Student: A proline on one strand of this target sits amid the binding site, with nonpolar side chains to either side. The protein is a putative metal-dependent protease of the PAD1/JAB1 superfamily, from Caldisphaera.

Its sequence is: MKIVLGNLSIFLNLLLKFEEESAGLLIGSTKDDIIYPIIAMPVENVLKSRVEFLANPYDMVVGHMVAENYKLSVVSLYHTHPYGMPIPSNKDINGMKMWPIPWIIISRKGIRAWILKEDDKPIELELS

The starting minibinder is: SKQSTYGDLMPRLFEKVEAEVGGMSFEEKVEAIKELVREVMSESGVDSEKRYEILVLSMIVAFR

This is the structural model for those sequences.
Amino acid sequence: MKIVLGNLSIFLNLLLKFEEESAGLLIGSTKDDIIYPIIAMPVENVLKSRVEFLANPYDMVVGHMVAENYKLSVVSLYHTHPYGMPIPSNKDINGMKMWPIPWIIISRKGIRAWILKEDDKPIELELS
Amino acid sequence: SKQSTYGDLMPRLFEKVEAEVGGMSFEEKVEAIKELVREVMSESGVDSEKRYEILVLSMIVAFR
């Protein structure tokens, strides 16, 4: 499984201009185990925290409705670590359990993609 | 009190931008998107420059 960001990498990198964590979902398609996101939809963090993220369930429902309207799917989540590493924190792992699809983490040190495996261990996905 | 979220804004934005930007040049699309995002945010009582910038970029990516 790998993710092809294309022009979305520009959008995701621009989010680093904000000191606060930014988060959302990516909408796209999957073909032959390759994920092709094409739409980014921002979501609110219900915890209003700089260190812990839980996606607003209403925004997630709306994200799925938008995807369906375009005959696409919600294929991943993203969020920024403006001053950290592009690696899941222990708190990020808790969110990944709730939404067990690929997660993309953006920092000034890079953009990396992750998915949880058994025993809640994050495994890095190929990203281009 | 409940504040408008991205979920309150995004369906209306997708509808409005899709309806308006067909046949426009890229530069025309960017200007139309900026105006539509301001309009939808104002209608929803949302006043945040961070949300404005993020929504504009999201729409540019979606309709590029």
């Amino acid at each position: 499984m790998k993710i092809v960001l294309g022009n979305l990498s520009i959008f995701l990198n621009l989010l680093l201009k904000f000191e606060e964590e930014s988060a959302g979902l990516l909408i796209g398609s999957t073909k032959d185990d390759i994920i092709y996101p094409i739409i980014a939809m921002p979501v609110e963090n219900v915890l209003k925290s700089r260190v812990e993220f839980l996606a607003n369930p209403y925004d997630m429902v709306v994200g799925h409705m938008v995807a369906e309207n375009y005959k696409l799917s919600v294929v991943s989540l993203y969020h920024t670590h403006p001053y950290g590493m592009p690696i899941p924190s222990n708190k990020d792992i808790n969110g990944m359990k709730m939404w067990p699809i690929p997660w993309i983490i953006i920092s000034r040190k890079g953009i990396r993609a992750w998915i949880l495996k058994e025993d809640d261990k994050p495994i890095e996905l190929e990203l281009s | 009190s409940k504040q408008s979220t991205y979920g309150d804004l995004m369906p209306r934005l997708f509808e409005k931008v899709e309806a308006e930007v067909g046949g426009m040049s890229f530069e025309e699309k960017v200007e139309a998107i900026k105006e539509l995002v301001r309009e939808v945010m104002s209608e929803s009582g949302v006043d945040s420059e961070k949300r404005y910038e993020i929504l504009v970029l999201s729409m540019i990516v979606a309709f590029r």

How should I read the results of changing it?

Tutor: Every structure and every change in binding here is computed, not measured. The binder's first and third helices meet over that proline, Pro42. Each candidate is made from the best design so far, the incumbent, and compared with it.

Student: The first candidate has Tyr6Lys and Ala62Pro. Binder Tyr6, in the first helix, lies against target Pro42, Val43 and Glu44, and Ala62, in the third, touches target Ile39. What happens?

Tutor: It is predicted to bind far more weakly, with no reliable placement on the target. Lysine lacks the flat ring and proline tends to break helices, so either could be responsible.

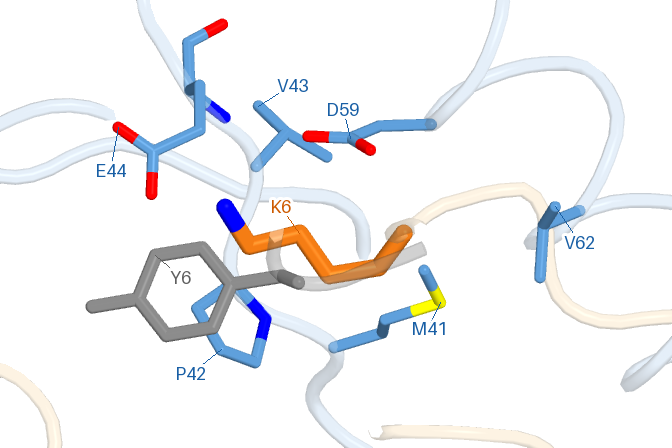
Tyr6Lys is overlaid on the earlier pose near target Pro42, Val43 and Glu44, with the old side chain gray, the new one orange and target residues blue. Only one of the repeated predictions is pictured each time, with dashes for its possible hydrogen bonds; the discussion ignores those that don't recur across predictions.

Student: What about Tyr6Arg with Arg51Asn? Binder Arg51, in the third helix, forms a salt bridge with target Glu44, which Tyr6 also touches.

Tutor: The modelled interaction gets much weaker, and the binder's position becomes uncertain. Losing a ring and a charge pair together may loosen its hold around Glu44.

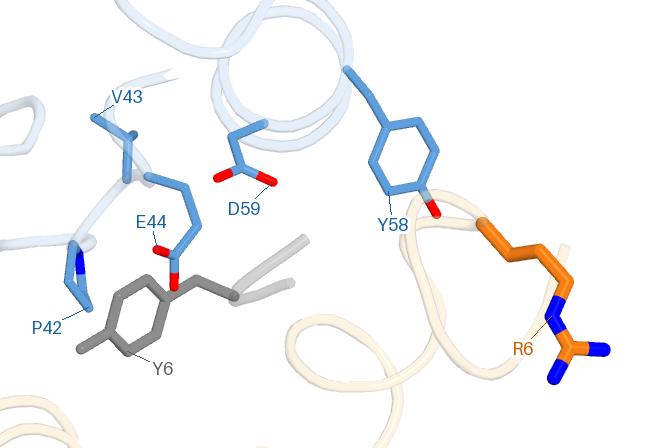
Tyr6Arg is laid onto the earlier pose beside target Pro42, Val43 and Glu44.

Student: Next come Gly7His and Leu55Tyr. The backbone of binder Gly7 hydrogen-bonds to target Asp59, while Leu55 only grazes target Pro42.

Tutor: This is a far poorer predicted binder, without a dependable pose. Both swaps add bulk, so crowding is plausible, though their effects cannot be separated.

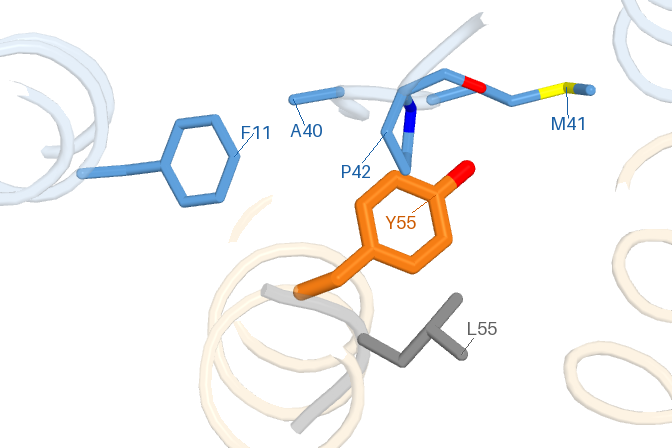
Leu55Tyr is superimposed on the earlier pose near target Phe11, Met41 and Pro42.

Student: And Tyr6Phe with Asp8Arg? Binder Tyr6 covers the target's Pro42 stretch, and Asp8 hydrogen-bonds to target Tyr58.

Tutor: The pair is predicted to impair binding. Phenylalanine keeps the ring's contacts, but arginine finds no lasting partner, which suggests that the lost hydrogen bond is the cost.

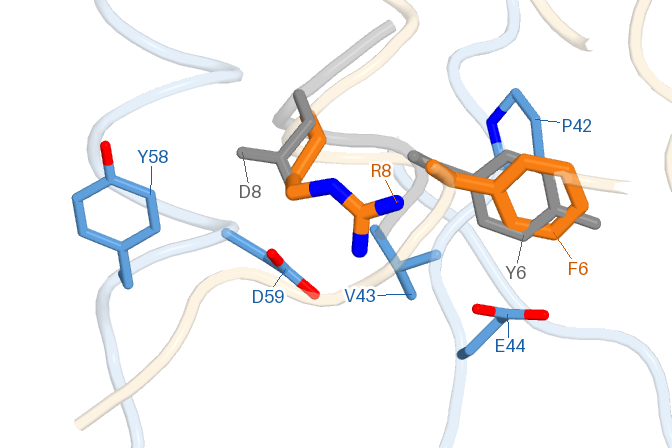
Tyr6Phe and Asp8Arg appear with target Pro42, Glu44, Tyr58 and Asp59.

Student: Binder Val61, late in the third helix, rests against target Leu8 and Phe11. What does Val61Asp do?

Tutor: It is predicted to be very harmful. Aspartate hydrogen-bonds to target Asn7 and still touches Phe11, but the binder shifts. Despite some new contacts, its Met10 leaves target Pro42, its Lys50 loses a salt bridge to target Glu20, and its Arg51 switches from Glu44 to Glu20. A charge probably suits this nonpolar patch poorly.

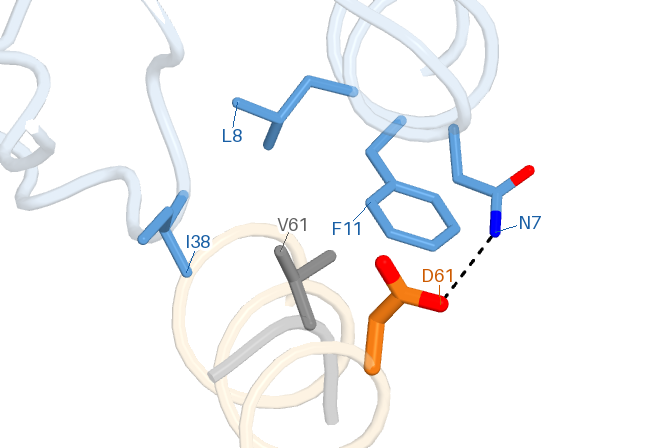
Val61Asp is shown among target Asn7, Leu8, Phe11 and Ile38.

Student: How about Ser58Tyr with Ala62Phe? Binder Ser58 hydrogen-bonds to the backbone of target Ala40, and Ala62, a turn later, meets target Ile39.

Tutor: Predicted binding is much weaker, and no trustworthy pose emerges. Large rings may not fit where the third helix runs close to the target strand.

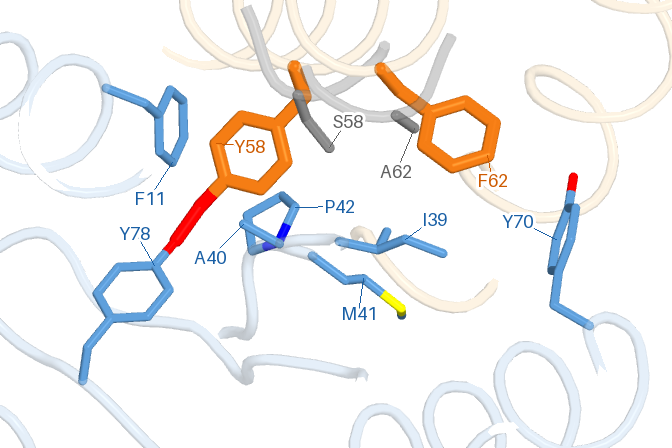
Ser58Tyr and Ala62Phe are drawn with target Phe11, Ile39, Ala40 and Tyr70.

Student: Then there is Leu55Lys alone, at the binder position that just brushes target Pro42.

Tutor: That is predicted to impair binding severely, leaving the placement unresolved. So faint a contact does not explain it. Perhaps leucine supports the binder's own core, or lysine's charge ends up partly buried.

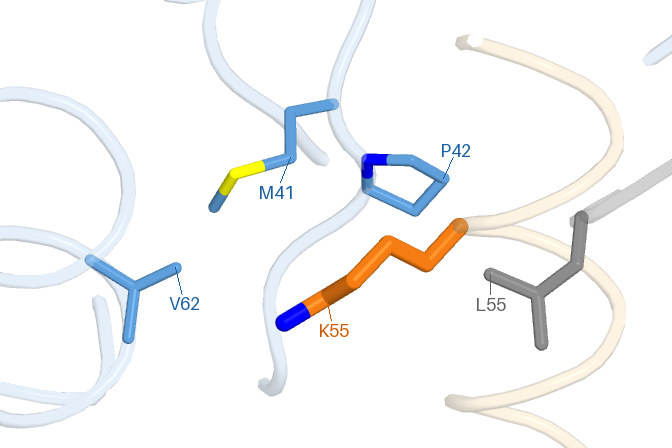
Leu55Lys is shown near target Met41, Pro42 and Val62.

Student: What of Thr5Glu with Arg51Leu? Binder Thr5, in a loop, touches target Glu44 and hydrogen-bonds to target Asp59, while Arg51 pairs with Glu44.

Tutor: The modelled interaction gets far weaker, with no settled arrangement. Adding a negative charge and removing a positive one beside these acidic target residues is probably unfavorable.

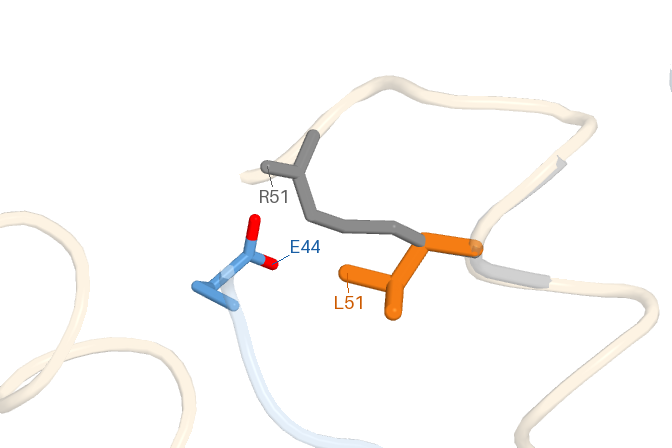
Arg51Leu is overlaid on the earlier pose beside target Glu44.

Student: The binder's last residue, Arg64, makes only glancing contact with target Asn7 and Ile38. How does Arg64Gln fare?

Tutor: It is predicted to bind more tightly and becomes the incumbent. Glutamine hydrogen-bonds to Asn7, although binder Val61 loses contact with target Phe11. The shorter, neutral amide seems a better partner for asparagine here.

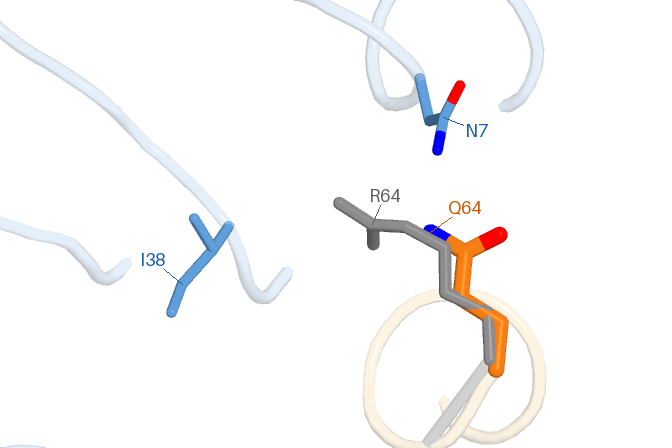
Arg64Gln appears beside target Asn7 and Ile38.

Student: With Gln64 carried forward, what about Ser58Ala? That serine bonds to the backbone of target Ala40.

Tutor: The result is a much poorer predicted binder that cannot be placed with confidence. Alanine fits helices well and adds no bulk, so the missing hydroxyl and its hydrogen bond are the likely cause.

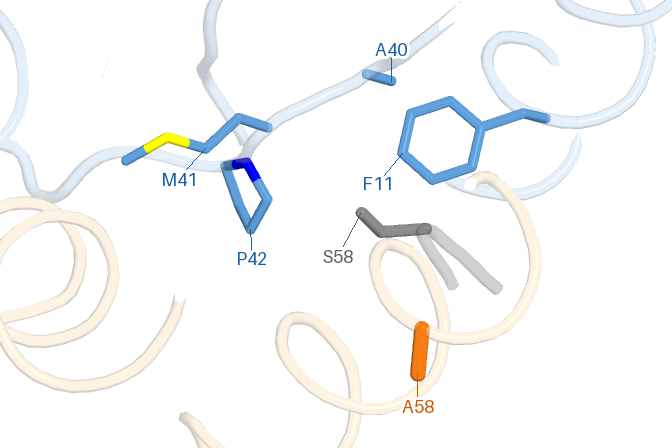
Ser58Ala is laid onto the earlier pose near target Ala40, Met41 and Pro42.

Student: Next are Ile54Val and Gln64Thr. Binder Ile54 nestles among target Leu15, Phe18 and Pro42, and Gln64 bonds to target Asn7.

Tutor: Together they are predicted to be very harmful. Valine contacts target Phe11 and Ala40 instead, and threonine has no stable contact, though binder Val61 regains Phe11. Both side chains are smaller and may no longer reach their former partners.

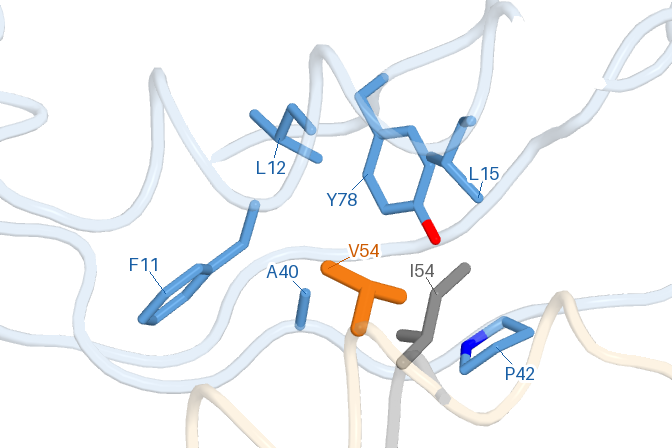
Ile54Val is shown with target Phe11, Leu15, Ala40 and Pro42, the old binder laid onto the new pose.

Student: And Phe14Trp with Glu18Asn, in the binder's first helix? Phe14 lies against target Ile39, Val66 and Tyr70, and Glu18 touches and hydrogen-bonds to that tyrosine.

Tutor: This candidate is predicted to bind far more weakly. Tryptophan keeps the contacts and adds a hydrogen bond to Tyr70, while asparagine hardly reaches it. The cost could lie in the lost glutamate bond, the bulkier ring, or both.

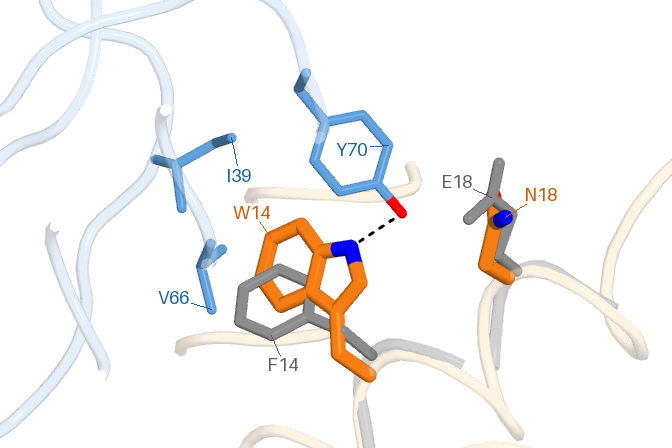
Phe14Trp and Glu18Asn are drawn with target Ile39, Val66 and Tyr70.

Student: Binder Glu53 forms a salt bridge with target Lys17 and leans on target Phe18. What does Glu53Phe do?

Tutor: It is predicted to impair binding greatly, and no credible pose remains. Even with an aromatic neighbor available, a ring apparently cannot replace the charge pair.

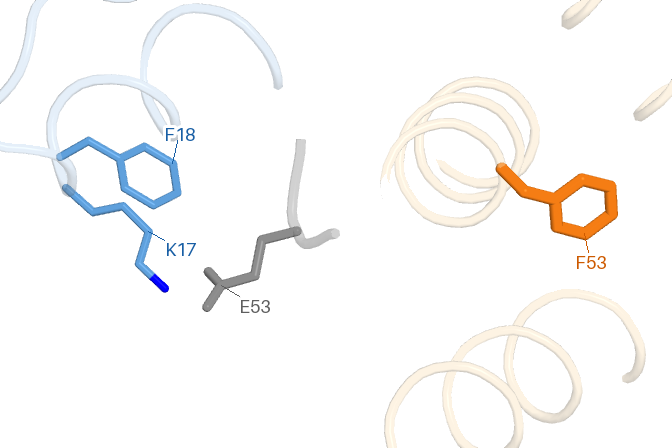
Glu53Phe is superimposed on the earlier pose by target Lys17 and Phe18.

Student: What if that same glutamate undergoes Glu53Asn, along with Phe14Tyr at the ring facing target Ile39, Val66 and Tyr70?

Tutor: The modelled interaction gets weaker. Tyrosine keeps those contacts, but asparagine loses the salt bridge and only skims target Phe18, and binder Ala62 slips off Ile39. This again suggests that the charge matters, though the added hydroxyl may contribute.

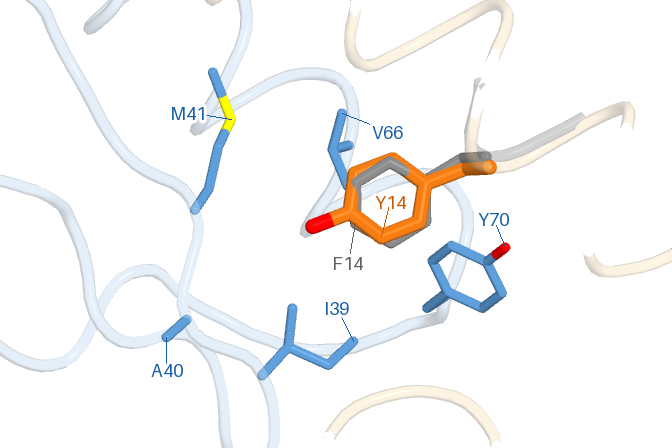
Phe14Tyr appears among target Ile39, Met41, Val66 and Tyr70.

Student: How about Tyr6Phe with Phe14Leu? Binder Tyr6 lies along target Pro42, Val43 and Glu44, with a backbone hydrogen bond to Glu44, and Phe14 still meets target Ile39, Val66 and Tyr70.

Tutor: This is a better predicted binder, so both swaps enter the incumbent. Phe6 keeps all the tyrosine's contacts, suggesting that the hydroxyl is dispensable, and Leu14 keeps Val66 and Tyr70. Binder Ile54 gains target Phe11 and Val61 gains target Asn7, while Ala62 loses its hold on Ile39. A smaller side chain may let the helices settle differently, but neither swap can take the credit alone.

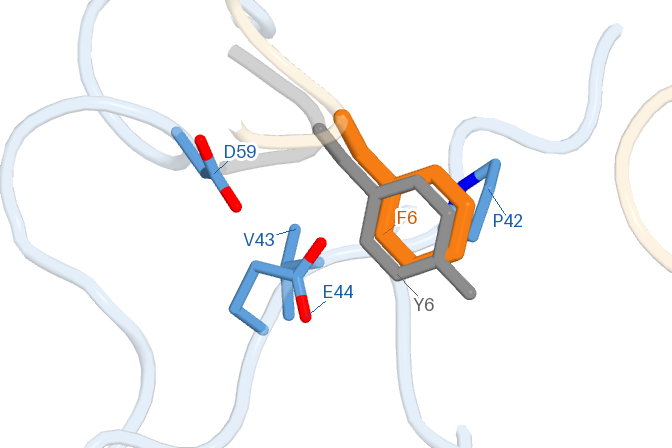
Tyr6Phe is shown against target Pro42, Val43, Glu44 and Asp59.

Student: And Lys2Arg with Ala62Lys? Binder Lys2, in the opening loop, has no consistent target contact, and Ala62 now only brushes target Ile38 and Ile39.

Tutor: The pair is predicted to improve binding, and both are kept. Arg2 lightly touches target Tyr58 and Lys62 lies against Ile39, while binder Leu14 loses target Tyr70. Lysine's flexible carbon chain may cover the isoleucine while its charge stays in water, although its effect is not isolated from arginine's.

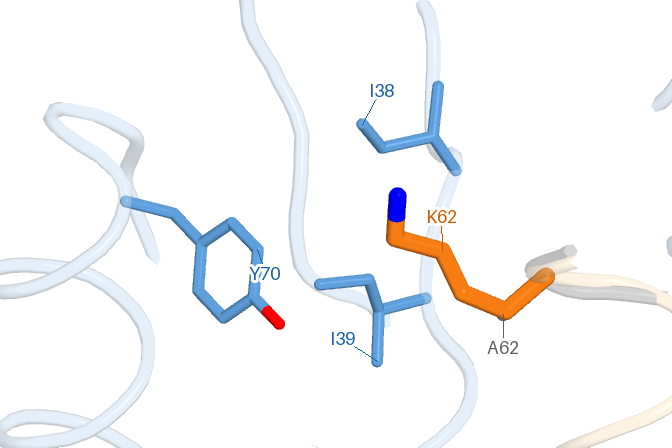
Ala62Lys is drawn with target Ile38, Ile39 and Tyr70.

Student: Which design comes out best overall?

Tutor: That last one, carrying Lys2Arg, Tyr6Phe, Phe14Leu, Ala62Lys and Arg64Gln. It is predicted to bind far more tightly than the start, with a confidently modelled interface.

Its sequence is: SRQSTFGDLMPRLLEKVEAEVGGMSFEEKVEAIKELVREVMSESGVDSEKRYEILVLSMIVKFQ

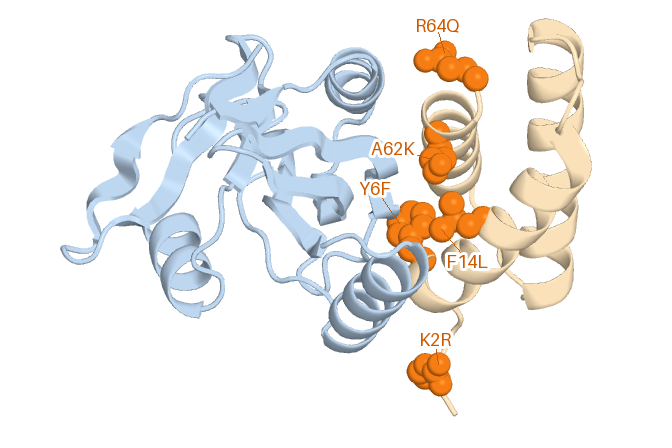
The whole final complex has the target in pale blue and the binder in pale orange, with side chains that differ from the start as orange spheres.

Student: So what does this target want from a binder?

Tutor: The predictions favor a nonpolar center. In the binder's first helix, that means an aromatic ring at position 6 and Met10 against target Pro42, with a moderately sized hydrophobic residue at 14 by target Val66. In the third, Ile54, Leu57 and Val61 cover the target surface from Leu8 to Phe18, with Leu55 retained alongside.

They also favor specific polar partners: binder Ser58 for the backbone of target Ala40, Gln64 near target Asn7, and salt bridges from binder Lys50, Arg51 and Glu53 to target Glu20, Glu44 and Lys17, respectively. The best design keeps hydrogen bonds to target Tyr58, Asp59 and Tyr70 too.

Single swaps argue against lysine at binder position 55, aspartate at 61, losing the hydroxyl at 58, and trading the acid at 53 for a ring. With less certainty, paired swaps argue against positive charges at 6 or 8, an acid at 5, bulk at 7 or 58, shortening 18 or 54, and proline or a large ring at 62, where a flexible lysine is accommodated.